Mutating a nanobody against a bacterial YCII-related domain protein

The target is a bacterial YCII-related domain-containing protein. Its site combines a helical surface with a neighbouring strand, mixing hydrophobic and polar side chains.

Target sequence: MGLQFGPGQQNSRPLFSSKGDRAVKVNTHSQDSANLFVYFYFNRNDPEKIRQIVPAHIKYWKTANPKDYSGGPFRDRTGGLISFAASNLEEATKIILNDPFIQEDLIEQKWIKEWILD

Starting nanobody: QVQLVESGGGVVQPGRSLRLSCAASGSLSNIYFMGWYRQAPGKQRELVASIDTSSGSTNYADSVKGRFTISRDNSKNTMYLQMNSLKPEDTAVYYCYAIQARIYDDGYIRPRAYWGQGTQVTVSS

Predicted complex (target, then binder):
Amino acid sequence: MGLQFGPGQQNSRPLFSSKGDRAVKVNTHSQDSANLFVYFYFNRNDPEKIRQIVPAHIKYWKTANPKDYSGGPFRDRTGGLISFAASNLEEATKIILNDPFIQEDLIEQKWIKEWILD
Amino acid sequence: QVQLVESGGGVVQPGRSLRLSCAASGSLSNIYFMGWYRQAPGKQRELVASIDTSSGSTNYADSVKGRFTISRDNSKNTMYLQMNSLKPEDTAVYYCYAIQARIYDDGYIRPRAYWGQGTQVTVSS
């Protein structure tokens, strides 16, 4: 339970509604919460070098500050989860690839997925 | 594997220009960024300039904006750093770098960072 997510933006309008359906959710994606991406990673077991690079990693994400940014380390500090909006997978990938943890080869496993809320 | 070889460093007087080259060879598919870092004696390595290989968008450190220009010639797999109006504080070893990555269907990301050997630039009278 150590994951941190910032609040998602929730000023969406229904694109469709179906009167009479009790549990129908209207998917209001793209225009309000644009393509949301989740970056999920685990560090290599090199705690001394990780400690050296953590400040640069934090600074990178603060400076890049992509839209709808949220993230933080796992409770056990073995990795982290970061979410943010980007126009497409290639843009999201470029944001991730500039992370100092990538440049210093400090990530053992990592994934990116587009995340559809609702 | 990607190999990066820098050239073009040297000793110049303040106000002069140099052009660095970075020749890339090996498996060059899926390179997302290329660029230059520099490291002066006793200092941390710092980003100088980078280029997004698909869009061509560039980024520069504030200390070099307006004086340095990154460019590339895809036909020769070579990236350049044109350094004009050189100052003594530009003295450093300059390193070419590249970020390669593959993204798999399940979302797994396999990035690699590559660095050249470095080329010395010295600006002094």
């Amino acid at each position: 339970m150590g994951l941190q997510f910032g609040p998602g933006q929730q000023n969406s309008r229904p694109l469709f509604s179906s009167k009479g359906d009790r549990a129908v959710k209207v998917n209001t994606h793209s225009q309000d919460s644009a393509n949301l991406f989740v970056y999920f990673y685990f560090n290599r077991n090199d705690p001394e070098k990780i400690r050296q690079i953590v400040p640069a990693h934090i600074k990178y994400w603060k400076t890049a500050n992509p839209k709808d940014y949220s993230g933080g380390p796992f409770r056990d500090r073995t990795g982290g989860l970061i979410s943010f909006a980007a126009s497409n997978l290639e843009e999201a990938t470029k944001i991730i690839l500039n992370d100092p943890f990538i440049q210093e080869d400090l990530i053992e496993q990592k994934w990116i997925k587009e995340w559809i809320l609702d | 594997q990607v190999q990066l070889v820098e050239s073009g460093g040297g000793v110049v007087q303040p106000g002069r220009s140099l052009r660095l080259s970075c020749a890339a060879s090996g498996s060059l598919s899926n390179i997302y960024f290329m660029g230059w870092y520099r490291q002066a004696p006793g200092k941390q390595r710092e980003l100088v300039a980078s280029i997004d290989t698909s869009s061509g968008s560039t980024n520069y450190a504030d200390s070099v904006k307006g004086r340095f220009t990154i460019s590339r010639d895809n036909s020769k797999n070579t990236m350049y750093l044109q350094m004009n109006s050189l100052k003594p504080e530009d003295t450093a070893v300059y390193y070419c770098y590249a970020i390669q990555a593959r993204i798999y269907d399940d979302g797994y990301i396999r990035p690699r960072a590559y660095w050249g050997q470095g080329t010395q630039v010295t600006v002094s009278s």

Numbering is sequential along each chain and follows no antibody scheme. All structures and effects on binding are computed by a structure prediction model, not measured.

Initially, the nanobody's CDR1 and CDR2 loops meet the helix around target Lys94, while CDR3 pairs its backbone with the target strand at Lys110 and Ile112. Each variant is built on, and compared with, the best design so far, called the incumbent.

The first variant, A101F with A113L in CDR3, underperforms in silico. The alanines lie against target Leu97 and Gln103 respectively, and with larger replacements the nanobody cannot be placed reliably. Crowding at either position is a possible cause.

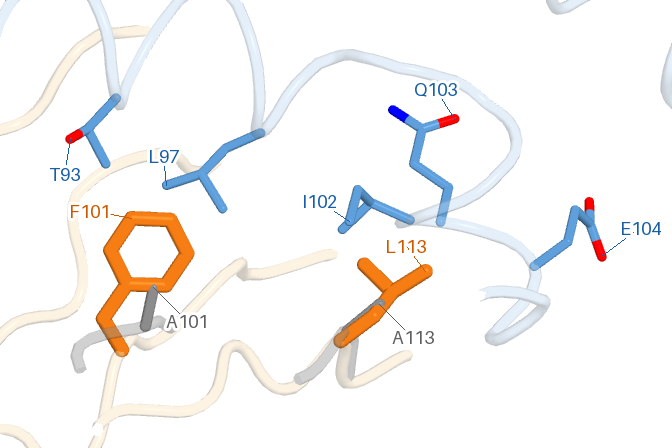
A101F and A113L near target Leu97 and Gln103 on the earlier pose, with old side chains gray, new ones orange and target residues blue. Dashes in these pictures mark polar contacts in a single prediction; the discussion ignores those that don't recur across predictions.

P111I in CDR3 is predicted to bind more tightly. Isoleucine keeps the proline's contacts with target Ile102 and Lys110 and adds Phe5 and Leu97. The nanobody shifts, gaining CDR3 packing but losing hydrogen bonds to target Gln103 and Lys113 and a salt bridge to Glu104. Better hydrophobic coverage seems to outweigh those losses, and this variant becomes the incumbent.

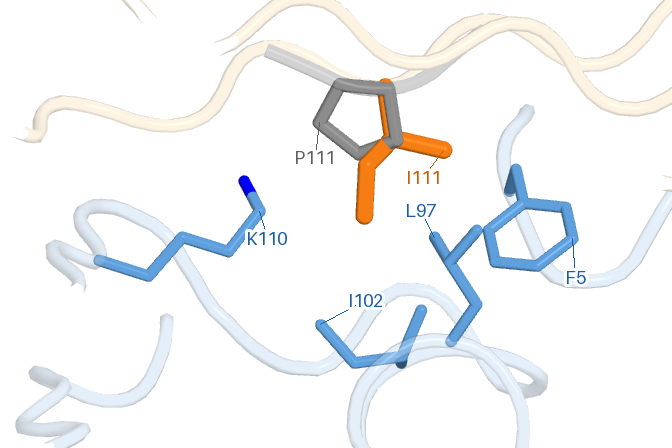
P111I among target Phe5, Leu97, Ile102 and Lys110.

Combining I109D and A113S in CDR3 is expected to reduce affinity greatly. Binder Ile109 normally rests against target Tyr39, Lys110, Trp111 and Ile112, and binder Ala113 against target Phe5. No dependable pose emerges. Burying a charge on the hydrophobic strand is a plausible cause, although the serine may contribute.

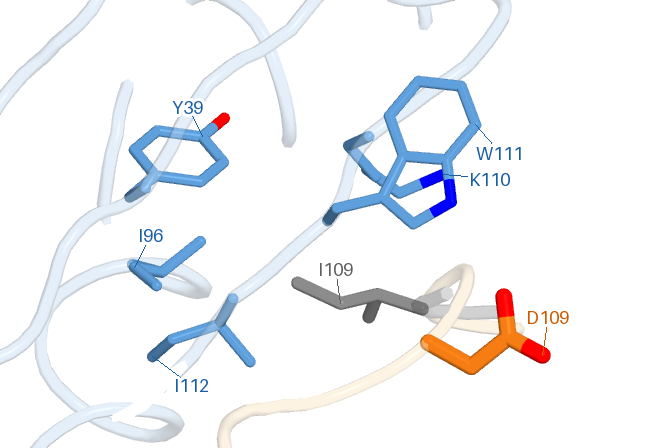
I109D on the earlier pose, beside target Tyr39, Trp111 and Ile112.

With F33G in CDR1, predicted binding weakens. The phenylalanine covers target Lys94 and Leu97, whereas glycine makes no lasting contact, probably leaving that patch exposed. The pose also moves, separating binder Ala113 from target Phe5.

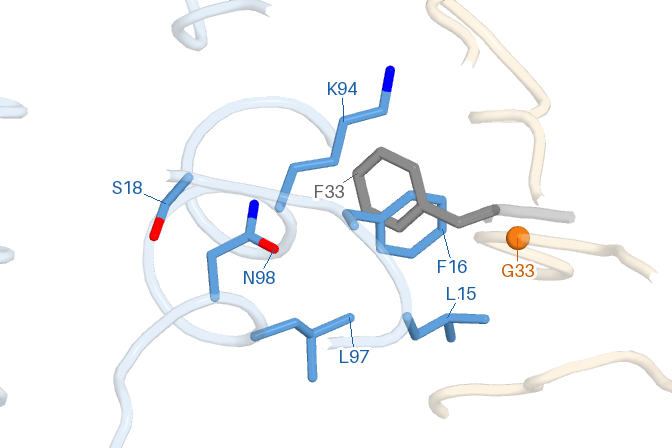
F33G near target Lys94, Leu97 and Asn98.

The CDR3 pair Y108F and I111P underperforms badly in silico. It removes the hydroxyl from a ring lying on target Gln109 and Trp111, and takes away the isoleucine that reaches target Phe5 and Leu97. The pose becomes uncertain. Proline has already compared poorly here, so it likely explains part of the drop.

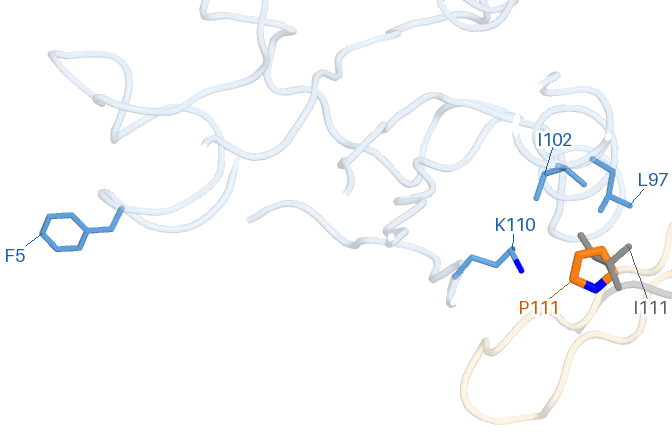
I111P beside target Phe5, Leu97, Ile102 and Lys110.

Y32L in CDR1 is predicted to bind far more weakly. The tyrosine spans target Thr93, Lys94 and Leu97, and with leucine the model finds no convincing arrangement. Hydrophobicity alone appears insufficient on this part of the helix.

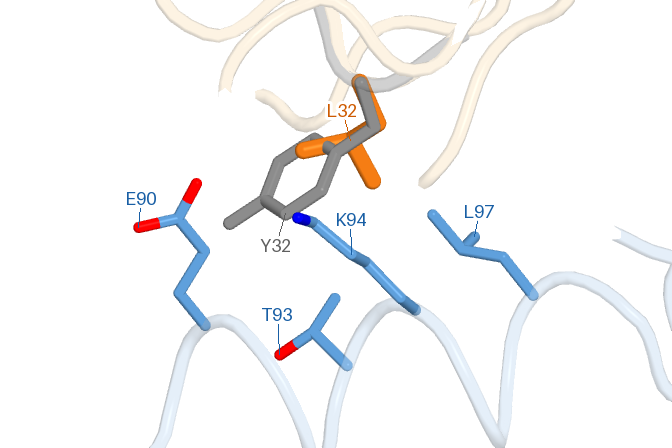
Y32L on the earlier pose, against target Glu90, Thr93, Lys94 and Leu97.

Y32F is also expected to reduce affinity sharply. Phenylalanine retains the ring that meets those same target residues, yet the pose is again unreliable. This suggests that the hydroxyl matters, though the incumbent's packing contacts do not show why.

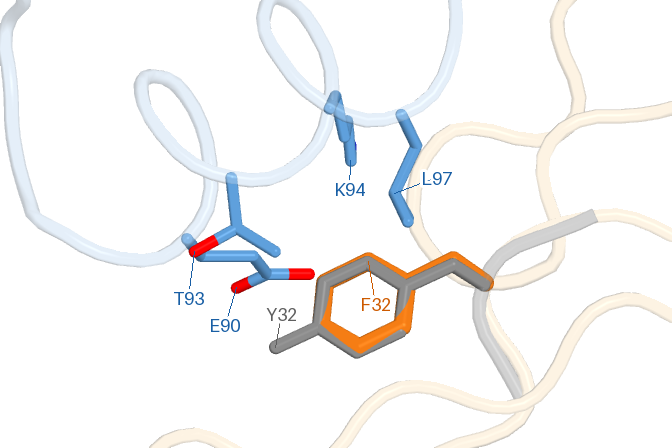
Y32F on the earlier pose, against target Glu90, Thr93, Lys94 and Leu97.

I99F in CDR3 underperforms in silico. The side chain trades target Phe5 for Leu97 as the nanobody moves. A rigid aromatic ring may fit this space less comfortably than an aliphatic chain.

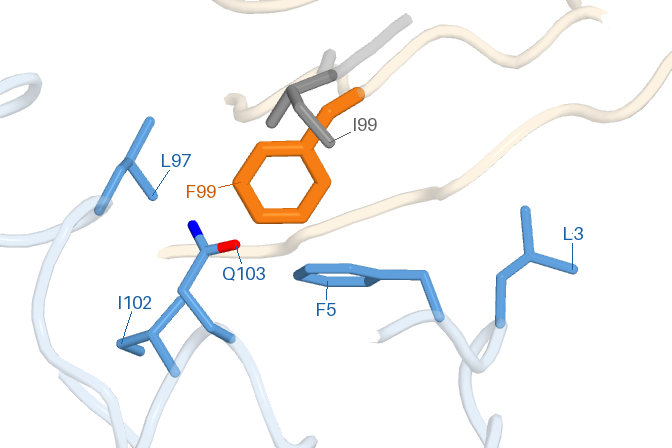
I99F near target Phe5, Leu97 and Ile102.

Together, I103V and A113Y in CDR3 are expected to enhance affinity. Valine keeps target Ile112 but releases Leu89 and Thr93. The tyrosine replaces alanine's contact with target Phe5 by packing against Ile102 and Asp105 and hydrogen bonding to the Ile102 backbone. In the shifted pose, binder Ile109 exchanges target Tyr39 for Ile96. A ring with a polar tip plausibly suits this mixed surface, but neither mutation is tested alone. Both pass into the new incumbent.

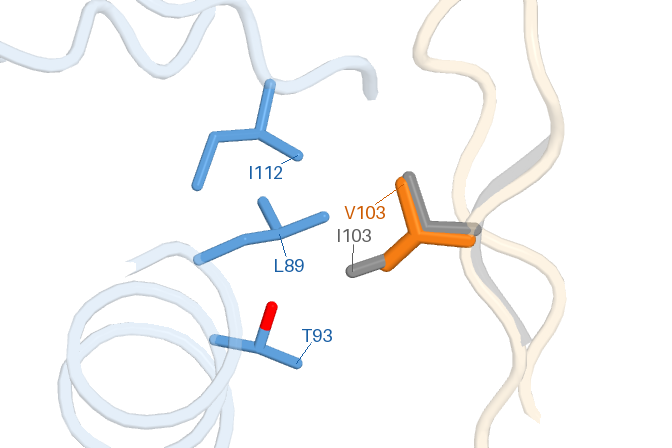
I103V beside target Leu89, Thr93 and Ile112.

Y32D in CDR1 with Y113M in CDR3 gives much weaker predicted binding. Both tyrosines are removed, one from the helix around target Lys94 and the other from its hydrogen bond to target Ile102, and no trustworthy pose remains. Either loss could be responsible.

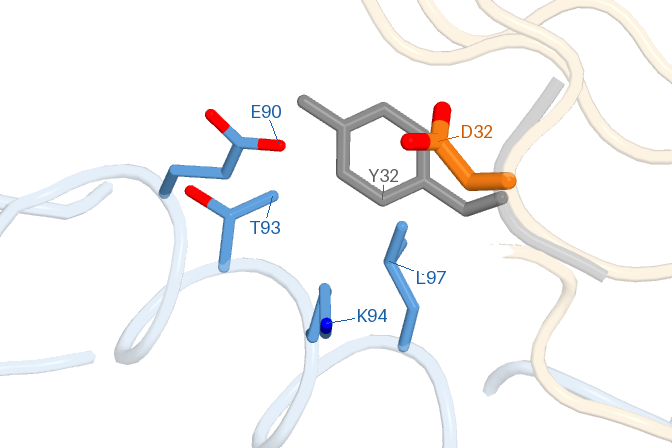
Y32D on the earlier pose, near target Glu90, Thr93, Lys94 and Leu97.

Pairing S50L in CDR2 with V103L in CDR3 underperforms by a wide margin in silico. Binder Leu50 reaches target Gln103, where serine has no stable partner. However, binder Leu103 gives up target Ile112 and only grazes Thr93, while binder Ile109 loses target Trp111. Poorer strand packing may outweigh the added contact.

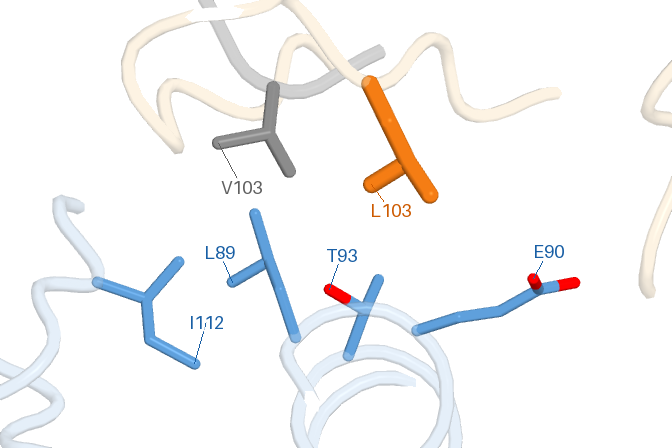
V103L near target Leu89, Thr93 and Ile112.

I99F, tried on the present incumbent, is again predicted to bind more weakly. The ring meets target Leu97 and Ile102 in place of isoleucine's contact with Gln103, but the pose shifts and binder Ile109 loses target Ile96. Extra bulk here seems to disturb the fit elsewhere.

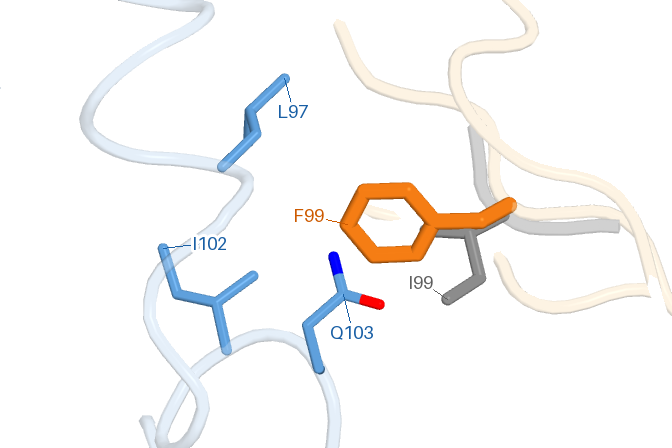
I99F among target Leu97, Ile102 and Gln103.

G107D with Y108N in CDR3 is expected to lower affinity. The aspartate preserves glycine's backbone hydrogen bond to target Ile112 and adds contact with Lys113. The asparagine only brushes target Lys110 and Trp111, whereas tyrosine lies against Trp111. Binder Val103 loses its strand packing, and binder Ile109 loses both target Trp111 and its backbone pairing with Lys110, suggesting a looser loop.

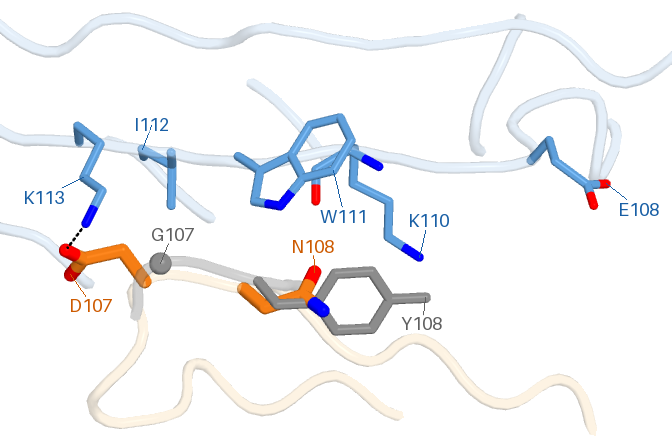
G107D and Y108N along target Lys110, Trp111, Ile112 and Lys113.

D52E in CDR2 outperforms the incumbent in silico. Aspartate hardly reaches target Lys94, while glutamate hydrogen bonds to target Asn98 in an adjusted pose. The extra methylene probably supplies the necessary reach, and the mutation is kept.

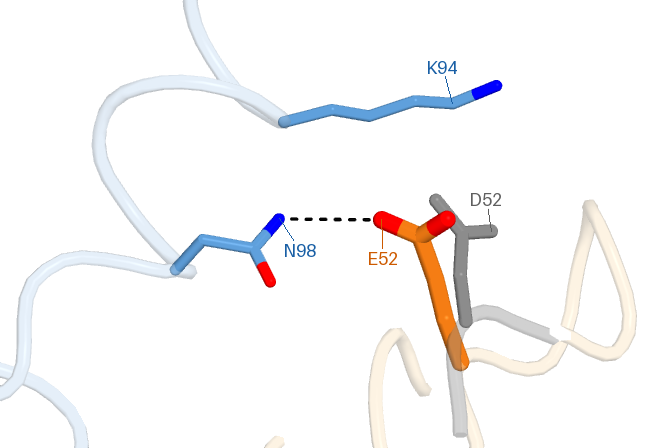
D52E near target Lys94 and Asn98.

I99L with Y108H in CDR3 leaves predicted binding about the same. Leucine skims target Leu97, Ile102 and Gln103, where isoleucine sits against Gln103. Histidine keeps target Trp111 but loses Gln109. Elsewhere, binder Phe33 gains target Gln103, while binder Tyr32 and Ile109 lose target Thr93 and Ile96 respectively. These changes may offset each other, and the incumbent stays.

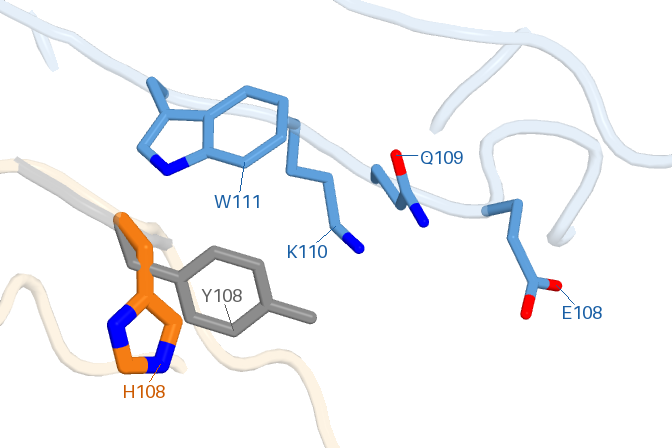
Y108H beside target Gln109 and Trp111.

The best design overall carries D52E, I103V, P111I and A113Y. It is predicted to bind far more tightly than the start, with moderate confidence in the modelled interface.

Final nanobody: QVQLVESGGGVVQPGRSLRLSCAASGSLSNIYFMGWYRQAPGKQRELVASIETSSGSTNYADSVKGRFTISRDNSKNTMYLQMNSLKPEDTAVYYCYAIQARVYDDGYIRIRYYWGQGTQVTVSS

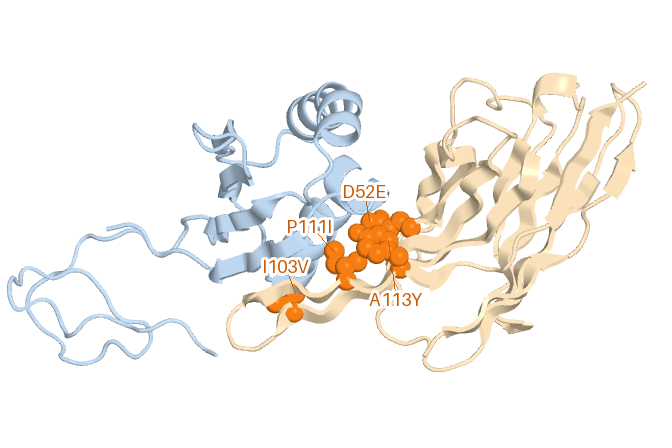
The final complex, with the target pale blue, the nanobody pale orange and the mutated side chains as orange spheres.

Against this target, the predictions favor a CDR3 that pairs with the strand through the backbones of binder Gly107 and Ile109. They favor hydrophobic isoleucines at binder positions 109 and 111, the latter covering target Leu97 and Ile102, and apparently a ring at binder position 108 against target Trp111. Binder Val103 and Tyr113 are supported as a pair.

On the helix, the predictions favor binder Tyr32, whose hydrogen bond to target Glu90 in the final model may explain why phenylalanine cannot replace it. They also favor binder Phe33 over target Leu97 and binder Glu52 reaching target Asn98. On the nanobody, they argue against stripping the side chain from position 33, phenylalanine at 99 and proline at 111. Less certainly, because the evidence comes from paired mutations, they discourage bulk at 101 and a negative charge at 109.